How does a small protein hold a surface that is mostly greasy but bordered by positive charges? Hydrophobic side chains must fit together closely, while polar groups need either water or a partner. That is the problem posed by this site on phosphohistidine phosphatase SixA from Desulfarculaceae. Every structure and outcome here is a computational prediction, and none comes from an assay.

Target sequence: MEIYLMQHGPNLPPEQDPQEGLSPEGEVVVSRTAVALARLALHPGLMISSPKARARQSADIVSRALNYDPTQILVSDQVKAMTEPGDTLQFLAAQQEQAPLLVVGHLPNLAKVTAGLLSAAGQAQVDFQRGGVCALQVEDLPRGKGKLLWYLPPAVTALMAN

Starting binder, an 89-residue minibinder: SNLERLLAFARKILSLFAESGVKLTLLYARSDDDDDDDDDDGDVTEYKLIPPDGTVYYANFVVSEKRGFASFTITDADGTILLRIVVDD

This is the structural model for those sequences.
């Protein structure tokens, strides 16, 4: 099955927004990534977001570009920054019948989940950036053997999104 | 194979760059020679990428079917790696 892992876009600092929502630049970055994903013809069966404002706002922008109903985005604590990666993997395993999955989450959780899925592949590194998306082919969750299909940082999605 | 997947992905990405108004200029293309020394440097292709704002990027492709690997790399003008995917079979 295919899994897409996205880090939320750039956000405001807490002194400007206590909810740390997307900055105006963050909205632009995520909008460009959303256009790029639409041009790649992504059709997630389920979108999942952390409950943080920056993640929900990023997921909402992506959902609209993909013609995915934003009211069907599954909001879960299991994709928050400090969630144990094993708990995230168990949560994703419970959703695997709704694949492809698109997750909007945070570091360090996304990096740890990705490393765990790719550990048998050995060589792949994903340096997540805010608004970037990683695609994996995974055979078996939660213990998953995965392959990196691609990673698109925001500098690259911007080139795809005019 | 992993090589075929990377090639298909890279062609798709370069096509989307062109559709998005990025000017692609082929800088270099080299096919592996038919010499008998078994040395396989692979096929190498490099593009200059110029989006409408004029910023310069480079895309580099290496495919060695003999060695069973391929790479796709995008850099900025200073050589900073923005994207790198390496696969092997």

Each step changes the binder and compares it with the reference, the best design so far. Residues are numbered sequentially along each chain.

Step 1 is P51Y/I74Y. The binder's loop residue Pro51 rests on target Leu159, and its strand residue Ile74 on target Val156. Do the changes improve or worsen predicted binding?

Result: They worsen it greatly. No reliable binding arrangement emerges, perhaps because tyrosine is too bulky for one or both places.

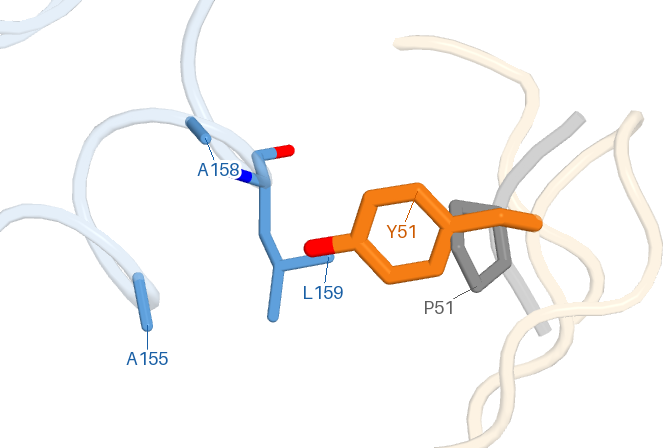
P51Y overlaid on the earlier design's pose near target Ala155, Ala158 and Leu159, with the old side chain gray, the new one orange and target residues blue. Each close-up shows one of several predicted models, with close polar atoms joined by dashes; the text goes by what most predictions agree on, which may be fewer bonds.

Step 2 is F9H/I85V. Phe9, in the binder's first helix, lies against target Trp150 and Leu152, and strand residue Ile85 also meets Trp150. Is the variant a weaker or stronger predicted partner?

Result: Far weaker, it appears, and the model cannot place it confidently. Both changes remove hydrophobic surface, which may leave Trp150 poorly covered.

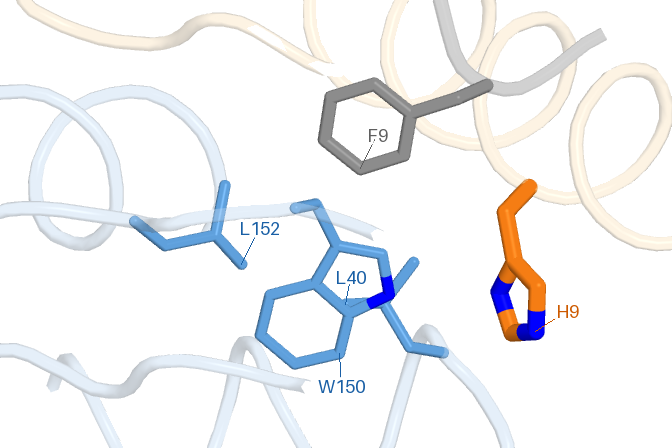
F9H beside target Leu40, Trp150 and Leu152.

Step 3 is S20Y/P51F. The binder's helical Ser20 hydrogen-bonds to target Arg39, Met160 and Asn162, while Pro51 touches target Leu159. True or false: the pair strengthens predicted binding.

Result: False; it gets much weaker, with no trustworthy pose. Large rings in place of compact residues may crowd the end of the target chain.

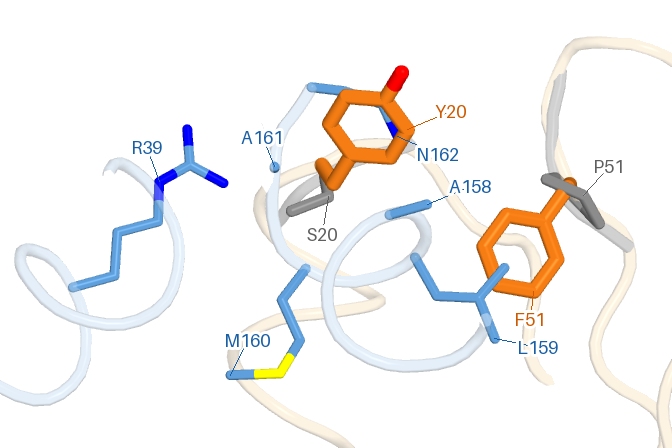
S20Y/P51F overlaid on the earlier design's pose, with target Arg39 and Ala158 through Asn162.

Step 4 is L82M/I85V. In the binder's fifth strand, Leu82 contacts target Ala155 and Ile85 contacts target Trp150. Does the modelled binder become less sticky?

Result: Yes, far less, and its position is uncertain. The strand may depend on its original side-chain shapes, though either change could be responsible.

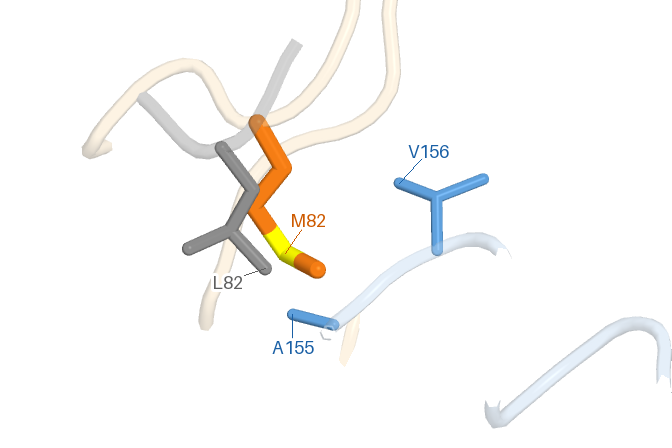
L82M near target Ala155 and Val156.

Step 5 is L16I/S20N. The binder's helical Leu16 nestles against target Arg39, Leu40 and Met160, one turn from Ser20 and its hydrogen bonds. Does predicted binding improve or worsen?

Result: It improves, and this becomes the reference. Ile16 keeps the same neighbors, while Asn20 trades serine's bonds for others to the backbone of target Leu159, Ala161 and Asn162. Binder Val22 and Leu83 lose some packing. The amide may suit that exposed backbone, or isoleucine may simply fit better.

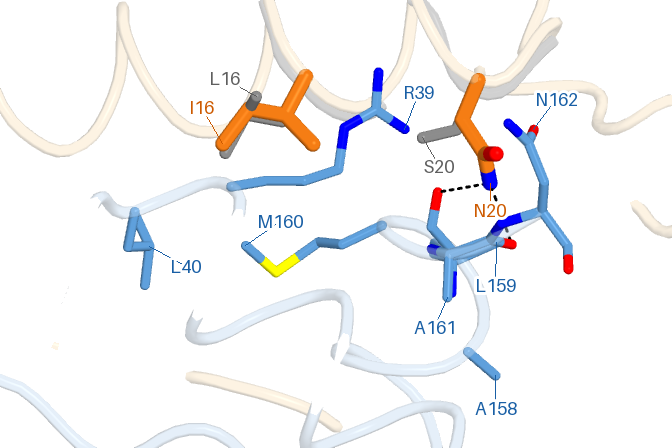
L16I/S20N among target Arg39, Leu40 and Ala158 through Asn162.

Step 6 is R84I/I85V. Binder Arg84 has no lasting contact with the target, while its strand neighbor Ile85 touches target Trp150. Is the variant a weaker or stronger predicted partner?

Result: Much weaker, it appears. Ile84 makes no steady contact either, Val85 still reaches Trp150, and binder Ile16 loses target Leu40. These small shifts hardly explain the drop.

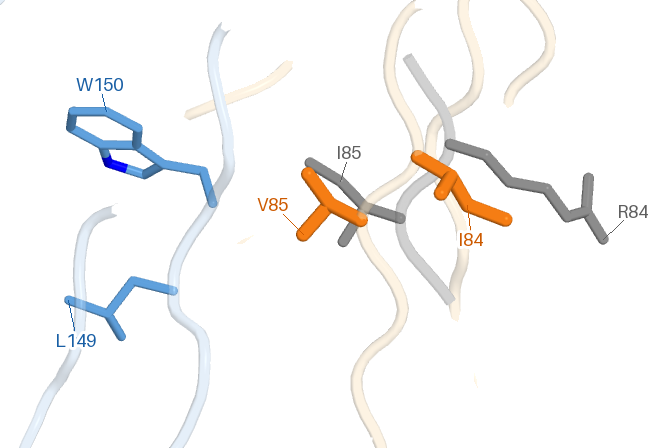
R84I/I85V near target Leu149 and Trp150.

Step 7 is N20V/Y57M. Binder Asn20 bonds to the target's final stretch of backbone, and strand residue Tyr57 leans on target Leu159. True or false: these changes strengthen predicted binding.

Result: False; it gets weaker. Val20 touches target Arg39 and Asn162 without hydrogen bonding, Met57 retains Leu159, and binder Phe17 loses target Val156. Leaving polar groups without a partner is a plausible cost.

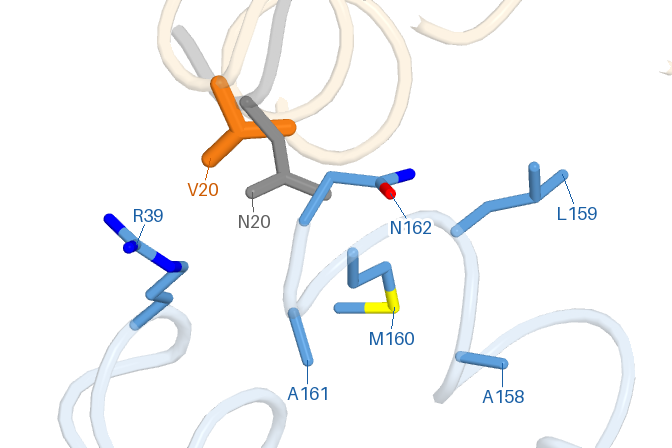
N20V beside target Arg39 and Ala158 through Asn162.

Step 8 is N2Y/N20S. Asn2, at the start of the binder's helix, only grazes target Lys147, while Asn20 holds the target's backbone. Is the binder predicted to become less sticky?

Result: No, about equally sticky, so the reference stays. Tyr2 packs against and hydrogen-bonds to Lys147, and Ser20 recovers its bonds to target Arg39 and Met160. Either small polar residue may serve at position 20, unless Tyr2 is masking a loss.

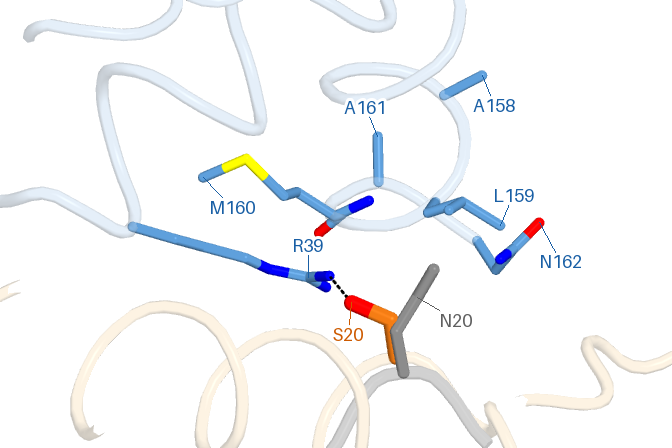
N20S with target Arg39 and Ala158 through Asn162.

Step 9 is P51A/F61L. Binder Pro51 sits on target Leu159, whereas strand residue Phe61 has no regular target partner. Do the changes improve or worsen predicted binding?

Result: Neither; they look neutral and are not kept. Ala51 merely brushes Leu159, Leu61 stays out of contact, and target Leu40 passes from binder Ile16 to Phe9. Proline's contact seems dispensable.

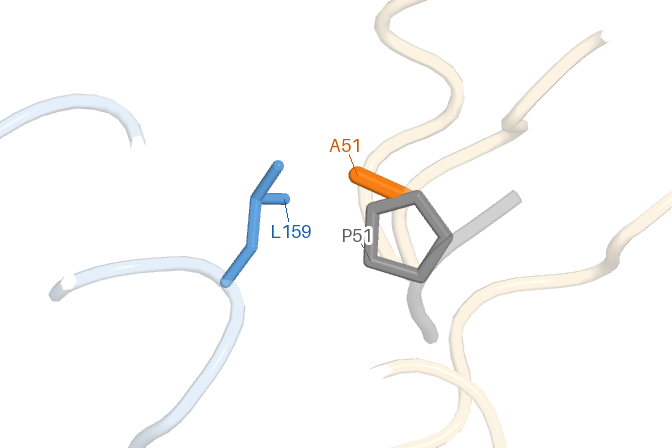
P51A next to target Leu159.

Step 10 is I74Q/L82F. On neighboring binder strands, Ile74 covers target Val156 and Leu82 covers target Ala155. Is this a weaker or stronger predicted partner?

Result: Far weaker, it appears, with no dependable pose. Glutamine brings a polar amide to a greasy spot and phenylalanine adds bulk, so either could spoil the fit.

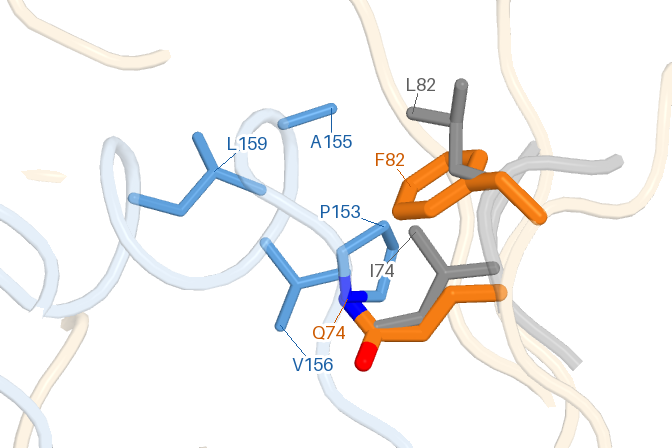
I74Q/L82F facing target Pro153, Ala155, Val156 and Leu159.

Step 11 is F17M/V86I. The binder's helical Phe17 presses on target Val156, Leu159 and Met160, while strand residue Val86 makes no steady contact. True or false: the pair strengthens predicted binding.

Result: True, and it becomes the reference. Met17 keeps Leu159 and Met160 but not Val156, Ile86 stays off the target, and binder Asn20 stops packing on target Asn162. The contacts do not explain the gain. Flexible methionine may settle more easily, or Ile86 may help the binder's fold.

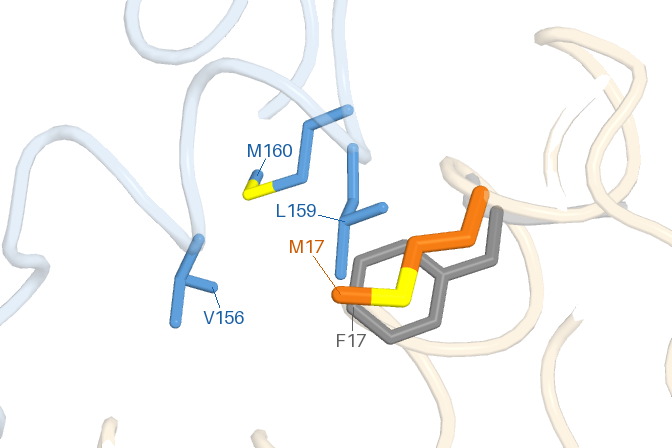
F17M against target Val156, Leu159 and Met160.

Step 12 is I16N/L82P. Binder Ile16 fits against target Arg39, Leu40 and Met160, and Leu82 against target Ala155. Does the modelled binder become less sticky?

Result: Yes, much less, and no convincing complex forms. Asparagine puts polarity into a largely hydrophobic patch, and proline, lacking a backbone NH, may disrupt the strand.

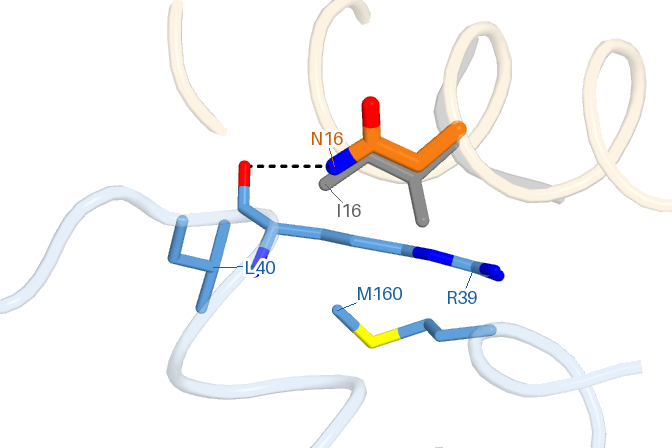
I16N beside target Arg39, Leu40 and Met160.

Step 13 is N2D/P52D. Binder Asn2 scarcely reaches target Lys147, and loop residue Pro52 just skims target Asn162. Does predicted binding improve or worsen?

Result: It improves, and both changes enter the reference. Asp2 forms a salt bridge with Lys147. Asp52 packs on Asn162 and hydrogen-bonds to it, and binder Asn20 gains a backbone bond there too. Turning glancing contacts into polar pairings probably helps, though the changes cannot be credited separately.

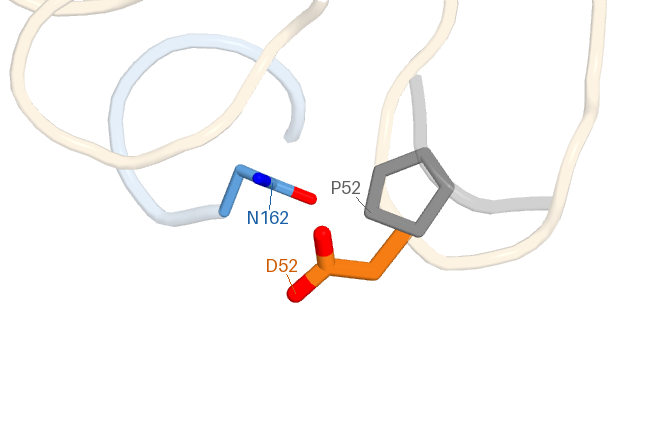
P52D next to target Asn162.

Step 14 is G42F/I74L. The binder's loop residue Gly42 has no stable target contact, while Ile74 rests on target Val156. Is the variant a weaker or stronger predicted partner?

Result: Apparently neither, so the reference stands. Phe42 finds no partner and Leu74 keeps Val156. Given the earlier tyrosine and glutamine variants, position 74 may need a medium-sized aliphatic side chain.

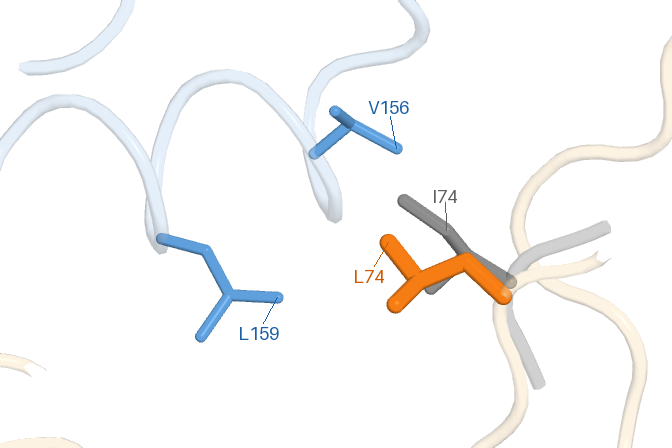
I74L near target Val156 and Leu159.

Step 15 is F9Y/M17L. Along the binder's helix, Phe9 meets target Trp150 and Leu152, and Met17 meets target Leu159 and Met160. True or false: these changes strengthen predicted binding.

Result: False; it gets far weaker. Tyr9 loses Leu152, while Leu17 keeps methionine's partners. Binder Lys12 and Ile85 gain packing, but Asn20 loses contacts with target Arg39 and Asn162. Position 9 may dislike polar groups, as the histidine variant also suggests, or branched leucine may shift the helix.

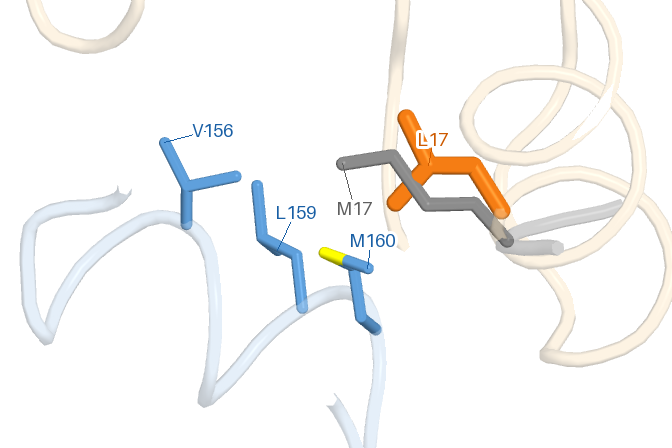
M17L against target Val156, Leu159 and Met160.

Step 16 applies R84I/I85V to the current reference, where neither binder Arg84 nor Ile85 touches the target consistently. Is the binder predicted to become less sticky?

Result: Yes, far less. Ile84 remains out of contact and Val85 only grazes target Leu149. Binder Asn20 shifts from target Arg39 and Asn162 toward Leu159, Met160 and Ala161, and Val22 loses Asn162. The cause may lie within the binder's fold. Every variant carrying I85V fares badly, though it is never tested alone.

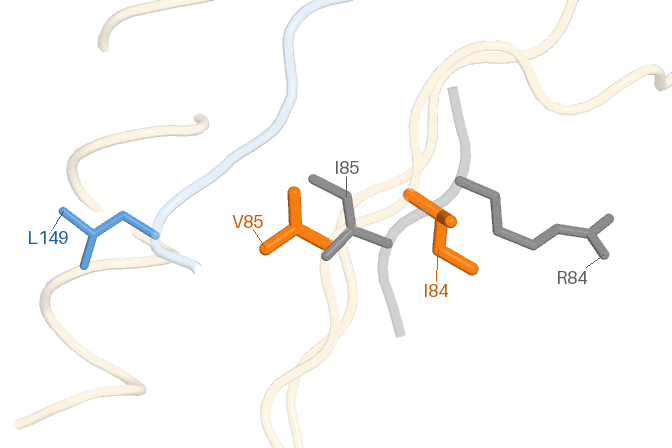
R84I/I85V near target Leu149.

The best design is the one from step 13, carrying N2D/L16I/F17M/S20N/P52D/V86I. It is predicted to bind far better than the start, with a confidently modelled interface.

Final binder: SDLERLLAFARKILSIMAENGVKLTLLYARSDDDDDDDDDDGDVTEYKLIPDDGTVYYANFVVSEKRGFASFTITDADGTILLRIIVDD

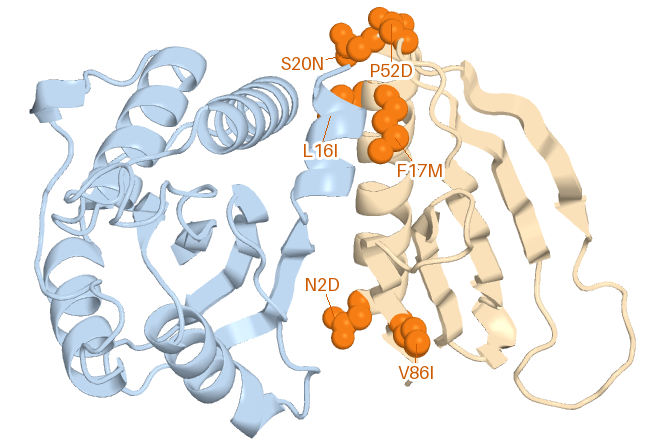
The whole final complex, with the target pale blue, the binder pale orange and side chains that differ from the start as orange spheres.

What does this target want? The predictions favor a hydrophobic helix face, with binder Phe9 on target Trp150 and Leu152, Ile13 and Ile16 on target Met160, and Met17 on target Leu159 and Met160. From the binder's sheet, Tyr57 covers target Leu159, Ile74 (or leucine) and Leu83 cover target Val156, and Leu82 covers target Ala155.

At the edges, they favor polar partners: binder Asp2 for target Lys147, a small hydrogen-bonding residue at position 20 for target Arg39 and the chain's end, and binder Asp52 for target Asn162.

Because the changes come in pairs, the warnings are tentative. The predictions argue against polar groups at binder positions 9, 16 and 74, large rings at 20, 51 and 74, and replacing Leu82 or the Arg84 and Ile85 pair.